Target, a YolD-like family protein from Bacillaceae: EWNRIIFEAMEFASYLSIQYIHNYRLYHIIGRVHYYDQLNKTLRFKEKDSGKIHYIHVSSIKDIKTAPSSP

Starting design, an 88-residue minibinder: MSPKQKFERRLSYYQAKAAEYQRLLDSGRPSPKDVEVARDQLRAINFMLSKLPSKPFSPKEKKELKNVLLKLKAIVESVYRLAEALAQ

Backbone model:
């Protein structure tokens, strides 16, 4: 389900909108998945505007949606 | 979406991207933003090339996708190299 969305986004360099929990806070970021470590269930996620790299464990994710591809 | 439709979507996408990057290369003036986008595109191309053997496409379809991906990769690499030269 989410694996398909993640892999398709990686193939097309498309943006994803991810909502996840970290330190009891809900974060909502838009960016691209650079790498998906399926063994450790961790996404290396580059935020669109800042370019900041986030390491997001799949278990912390509340929602993943495709985002508009245009800037 | 059927496997054939998924193949056609990907083929169409990569052909359109190749044309887009070829126009950028022909312009001779890629911006710093174009460099960042090109780098991300290269990452996606390499990822798709690595996943292609396991995709549920026919051998003929895999060959077609590989060929267009390699063509696209070469064009995007040329854009990246041009942008690096202009940035110096």
């Amino acid at each position: 389900e989410w694996n398909r969305i993640i892999f398709e986004a990686m193939e097309f360099a498309s943006y994803l909108s991810i909502q996840y929990i970290h330190n009891y806070r809900l974060y909502h970021i838009i960016g691209r998945v650079h790498y998906y470590d399926q063994l450790n269930k961790t996404l290396r996620f580059k935020e669109k505007d800042s370019g900041k790299i986030h390491y997001i464990h799949v278990s912390s994710i509340k929602d993943i949606k495709t985002a508009p591809s245009s800037p | 979406m059927s496997p054939k439709q998924k193949f056609e979507r990907r083929l169409s996408y990569y052909q359109a991207k190749a044309a887009e990057y070829q126009r950028l290369l022909d312009s001779g003036r890629p911006s710093p933003k174009d460099v960042e986008v090109a780098r991300d595109q290269l990452r996606a191309i390499n990822f798709m090339l690595s996943k292609l053997p396991s995709k549920p496409f026919s051998p003929k379809e895999k060959k077609e996708l590989k060929n267009v991906l390699l063509k696209l990769k070469a064009i995007v690499e040329s854009v990246y190299r041009l942008a690096e030269a202009l940035a110096q």

The site has two parts. A target helix presents hydrophobic F7, M10 and F12 alongside acidic E8 and E11, with A13 in the adjoining loop, while nearby strands present R32, H34 and K46. The starting binder meets the target helix with R9, R10 and Y13 from helix 1, F47 and M48 from helix 2, and K55 from a loop. Also on helix 2, A44 rests on target A13, and E36, D40 and R43 face the strands. All structures and binding effects here are computed estimates that would need confirming by experiment.

## Design 1: K51R

The predicted affinity of K51R is an improvement over the parent sequence, meaning the best design so far. The lysine, on helix 2, has no lasting contact with the target. Arginine lies against target F7 and forms a salt bridge with E11, probably because its flat, charged tip suits both an aromatic ring and a carboxylate. K51R is carried forward.

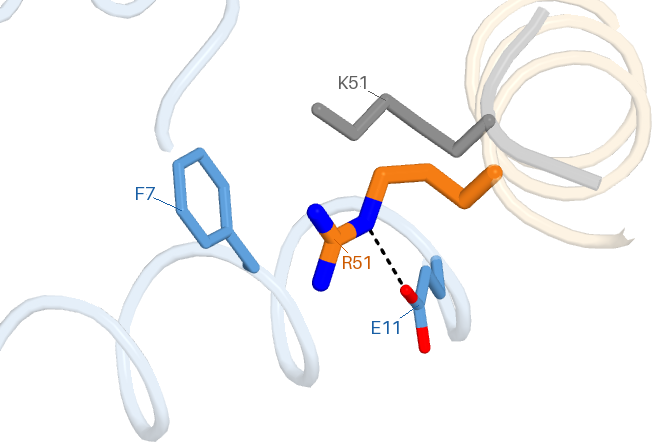
K51R beside target F7 and E11, with the old side chain in gray, the new one in orange and target residues in blue. Dashes in these pictures mark polar contacts in a single prediction; the text counts only contacts that most of the models share.

## Design 2: V37N

The V37N variant, modelled in complex with the target, is seemingly a stronger binder. Valine at this helix 2 position has no steady partner, whereas asparagine hydrogen bonds to target R32. A polar amide appears better suited to the basic strand surface. V37N joins the parent sequence.

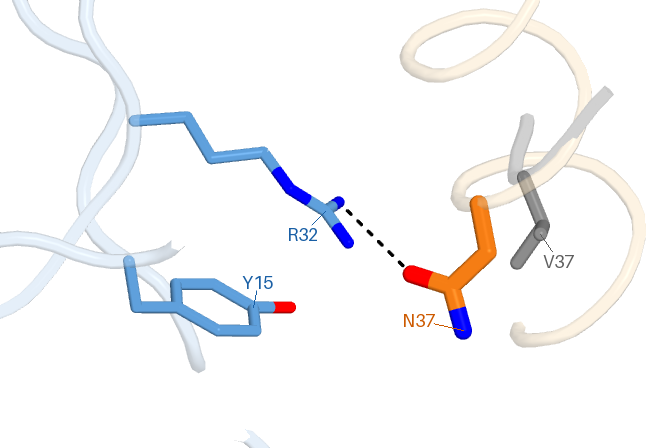
V37N with target Y15 and R32.

## Design 3: R51Y

In a word, the prediction for R51Y is worse. Tyrosine still rests against target F7 but cannot form the salt bridge to E11, which suggests that a ring contact alone does not replace what arginine offers. The parent sequence keeps R51.

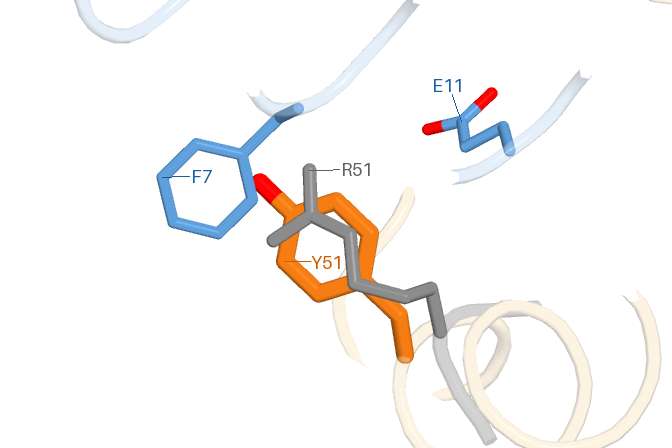
R51Y with target F7 and E11.

## Design 4: R10Q+Q41E

The model says R10Q+Q41E greatly weakens the interface. In the parent sequence, R10 on helix 1 pairs with target E11 and leans on F12, while Q41 on helix 2 only grazes target A13. The variant cannot be placed reliably, so its contacts are unknown. Removing a positive charge and adding a negative one near an acidic helix could both hurt. Neither mutation is kept.

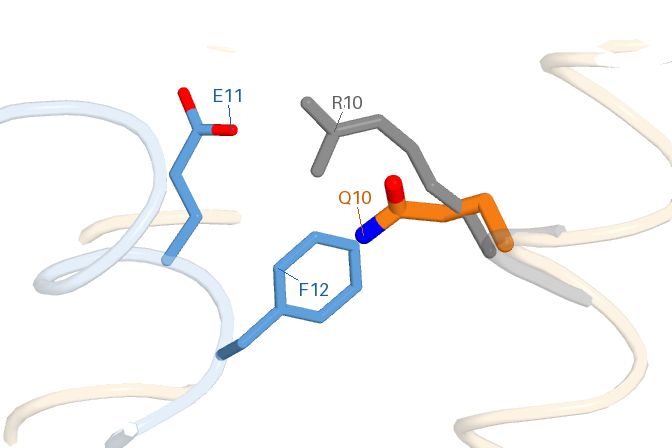
R10Q near target E11 and F12, with the variant overlaid on the parent's pose.

## Design 5: R39E

For R39E, computed affinity improves on the parent sequence. R39, on helix 2, sits close to the similarly charged target K46. Glutamate makes no persistent contact, so the gain plausibly comes from relieving repulsion. R39E is carried forward.

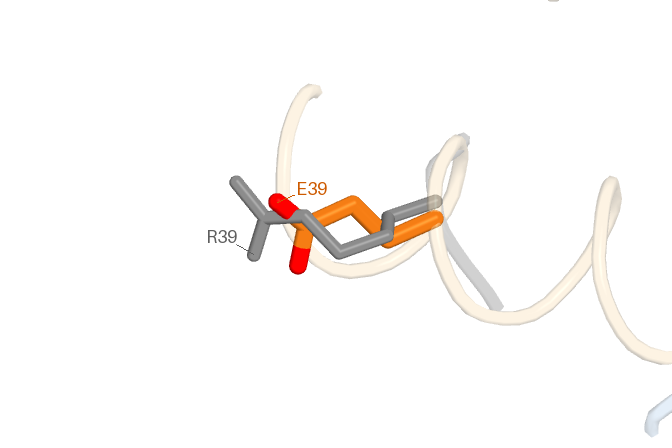
R39E, with no target residue close enough to be drawn.

## Design 6: F47I

Modelled with the target, F47I appears to be a weaker binder. The phenylalanine on helix 2 spans target F7, M10 and E11, while isoleucine reaches only M10. Binder A44 and R51 gain packing against target E11, but this apparently does not make up for losing the broad ring. F47 stays.

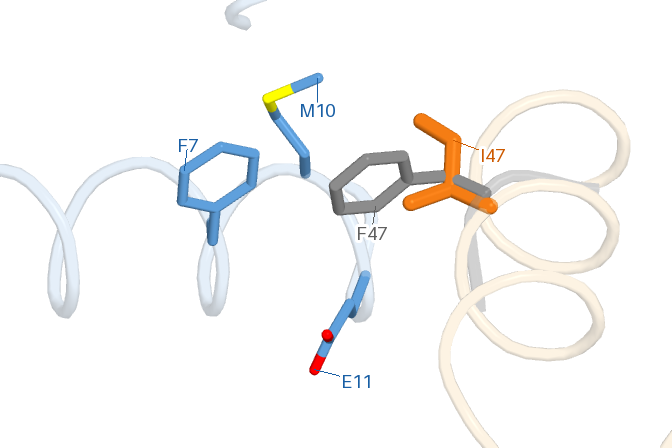
F47I with target F7, M10 and E11.

## Design 7: R43Q+R51A

The computed verdict on R43Q+R51A, in one word, is worse. On helix 2, Q43 keeps the packing against target H34, hydrogen bonds to its backbone and removes a positive charge from beside target R44. A51, however, loses the contacts with target F7 and E11. That loss is the likelier cause, though neither mutation is tested alone. Both are dropped.

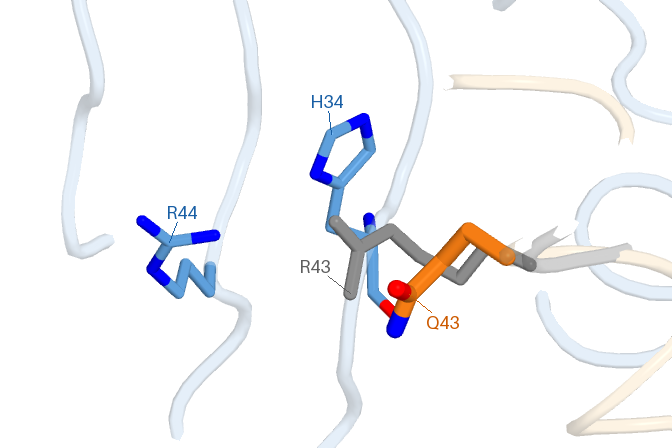
R43Q with target H34 and R44.

## Design 8: Y13F+Y80L

According to the model, Y13F+Y80L strengthens the interface. On helix 1, F13 still sits against target F12 but lacks the hydroxyl that bonded to its backbone, and neighbouring binder Y14 gains a hydrogen bond to the backbone of target E11. Position 80, on helix 3, has no steady target contact before or after. Helix 1 may settle differently, but the credit cannot be assigned to either mutation. Both join the parent sequence.

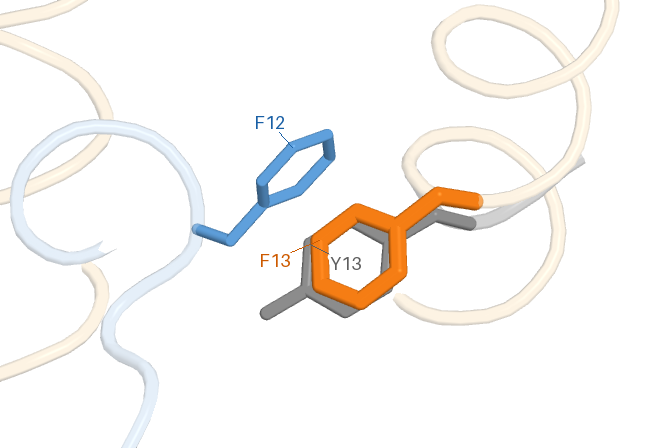
Y13F with target F12.

## Design 9: F47K

Predicted affinity for F47K shows a steep decline from the parent sequence. A flexible, charged side chain replaces the ring that covers target F7, M10 and E11, and no dependable bound arrangement emerges. Together with F47I, this suggests that the position needs a broad hydrophobic surface, even with an acidic residue nearby. F47 is retained.

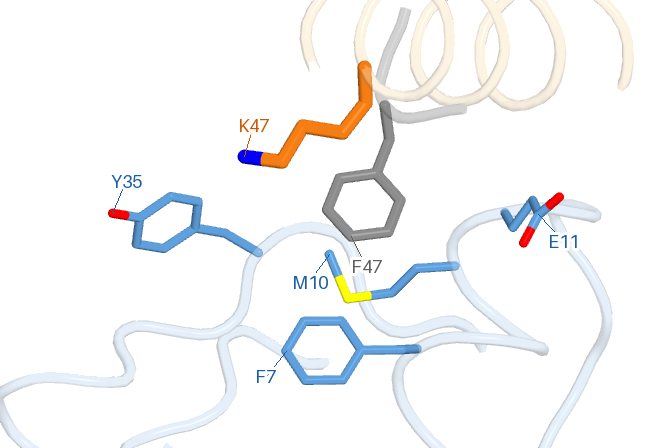
F47K with target F7, M10, E11 and Y35.

## Design 10: Y14F

In the modelled complex, Y14F is seemingly no different as a binder. This helix 1 residue gives up its hydrogen bond to the backbone of target E11 and settles against F12 instead. The two interactions may be of similar value. The parent sequence keeps Y14.

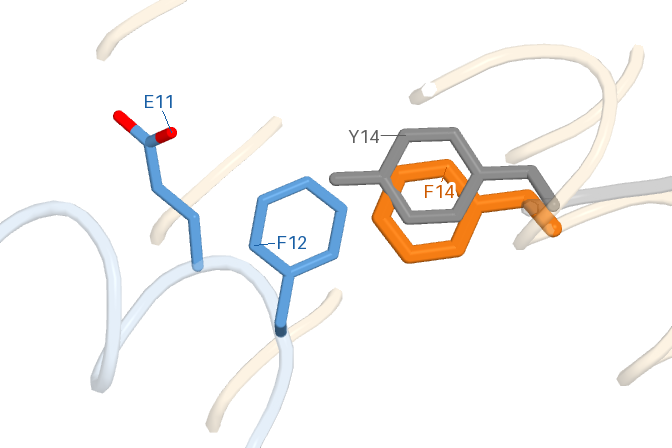
Y14F with target E11 and F12.

## Design 11: Y14H+R51M

Summed up in a word, the predicted effect of Y14H+R51M is neutral. H14 also trades the backbone bond at target E11 for contact with F12. M51 loses the packing on target F7 and the salt bridge, and only brushes E11. Given the other replacements of R51, these contacts do not explain why the design holds up, although compensation by H14 is possible. Neither mutation is adopted.

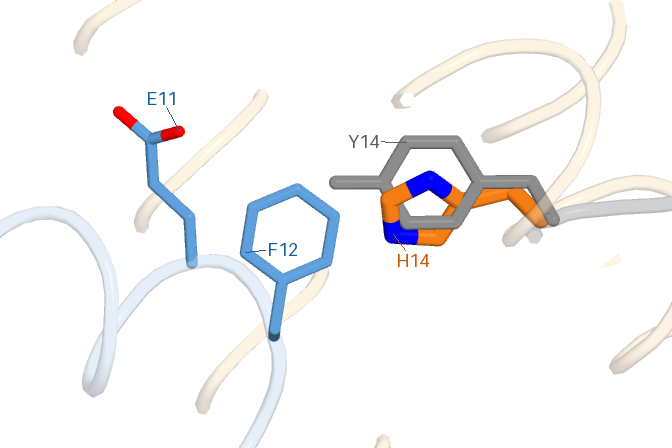
Y14H with target E11 and F12.

## Design 12: D40E+K55D

The model has D40E+K55D severely weakening the interface. On helix 2, the longer E40 still touches target R32, H34 and K46 but loses the salt bridge to R32. In the loop, D55 turns an attraction to target E11 into a meeting of negative charges. Elsewhere, binder Y14 and R43 lose hydrogen bonds to target E11 and H34 respectively, and binder E36 stops packing against target K46. The charge reversal is a likely culprit, but D40E may contribute. Both are dropped.

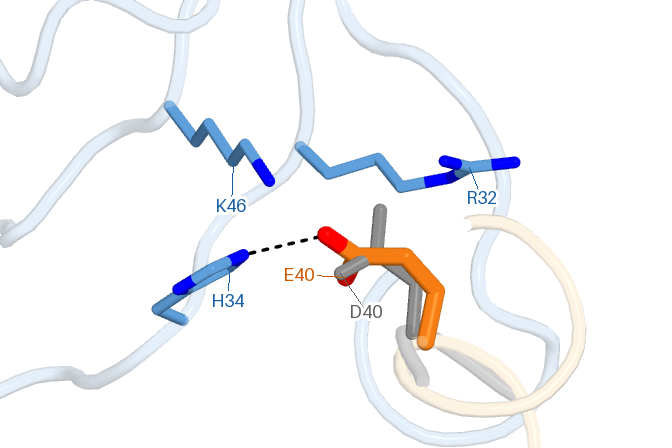
D40E with target R32, H34 and K46.

## Design 13: A44K

With A44K, expected affinity falls far below that of the parent sequence. The small alanine on helix 2 fits against target A13, whereas the lysine variant yields no trustworthy placement on the target. There is probably too little room here for a long, charged side chain. A44 stays.

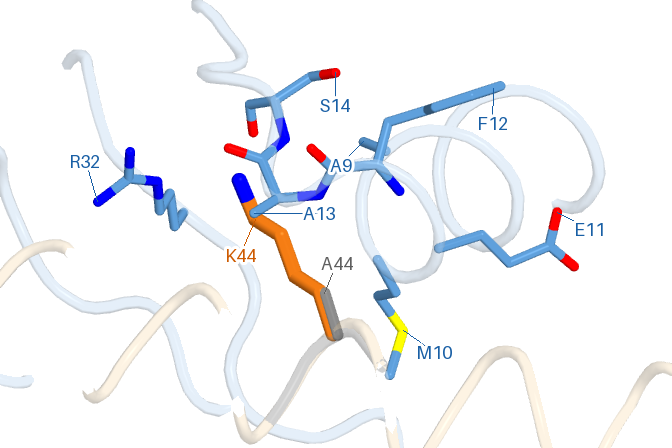
A44K overlaid on the parent's pose, with target residues A9 to S14 and R32.

## Design 14: K55R

The K55R variant, modelled on the target, seems to bind about as well as the parent sequence. Either loop residue forms a salt bridge with target E11, so the charge seems to matter more than the group carrying it. Binder R10 gains a salt bridge with target E8, without evident benefit. K55 is retained.

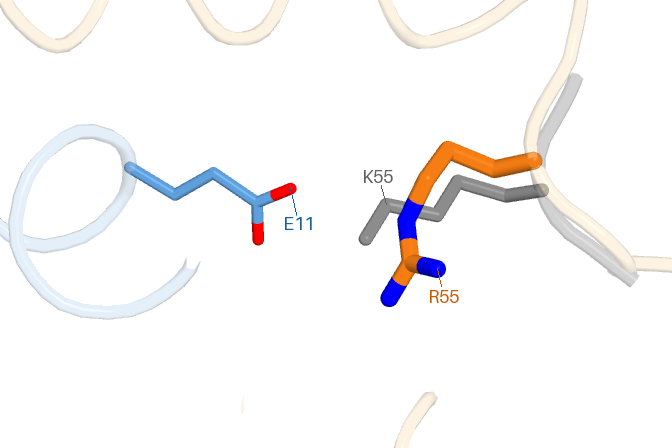
K55R with target E11.

## Design 15: K6E+Q41M

The one-word prediction for K6E+Q41M is better. On helix 1, K6 has no stable target contact, and E6 brings a negative charge near target E8. On helix 2, M41 lightly touches target F12 as well as the A13 that glutamine grazed. Binder E36 loses its packing on target K46, and binder D40 its salt bridge to the same residue. These contacts do not account for the gain, and neither mutation is isolated. Both are carried forward.

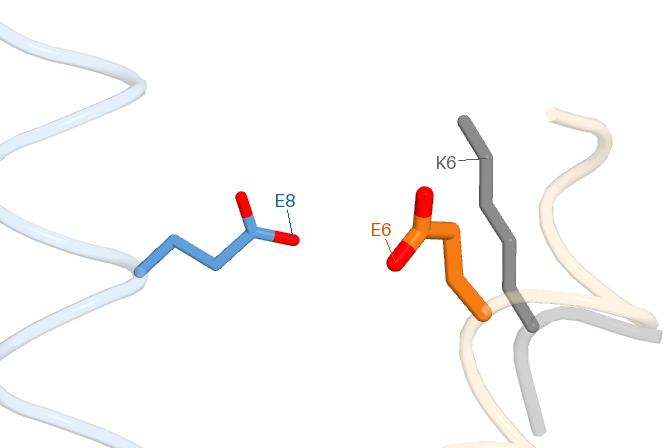
K6E with target E8.

## Design 16: R9M+R10M

The model says R9M+R10M sharply weakens the interface. In the parent sequence, these helix 1 arginines form salt bridges with target E8 and E11 respectively, and both lie against F12. M9 keeps its contact with target F12, M10 only skims E11 and F12, and both bridges disappear. Binder K33 gains a hydrogen bond to target Y15 and binder E6 no longer sits close to target E8, but the lost charge pairing apparently outweighs this. Both arginines stay.

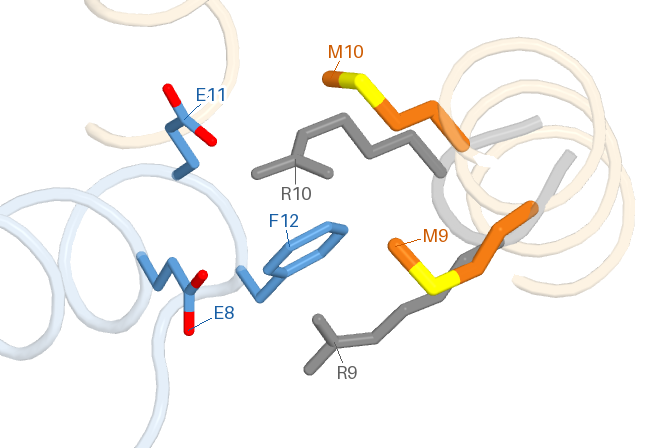
R9M+R10M with target E8, E11 and F12.

## Overall result

The best sequence is design 15, which carries K6E+Y13F+V37N+R39E+Q41M+K51R+Y80L and is predicted to bind far better than the starting design: MSPKQEFERRLSFYQAKAAEYQRLLDSGRPSPKDVENAEDMLRAINFMLSRLPSKPFSPKEKKELKNVLLKLKAIVESVLRLAEALAQ

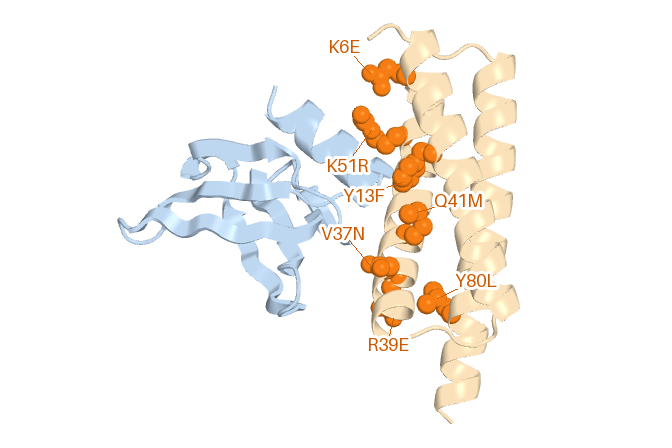
The whole final complex, with the target in pale blue, the binder in pale orange and side chains that differ from the start as orange spheres.

## What the target wants

Against the target helix, the predictions favor a hydrophobic centre bordered by positive charge. The centre needs a broad aromatic ring at binder position 47, covering target F7, M10 and E11, and a small residue at 44 against target A13. Around it, binder R9, R10, R51 and K55 pair with target E8 and E11, and the arginines also lie against target F12 or F7. Position 55 accepts lysine or arginine. Arginine is preferred at 51, although methionine is tolerated alongside Y14H. Binder F13 adds packing on target F12, and position 14 accepts more than one kind of ring.

Against the basic strands, the predictions favor polar or acidic binder residues: N37 and D40 at target R32, E36 at target K46, and glutamate over arginine at 39. They argue against a smaller or charged residue at 47, a long, charged one at 44, and stripping the positive charge from 9 and 10. An acid at 55, facing target E11, also looks best avoided, though the evidence there and at 9 and 10 comes from paired mutations.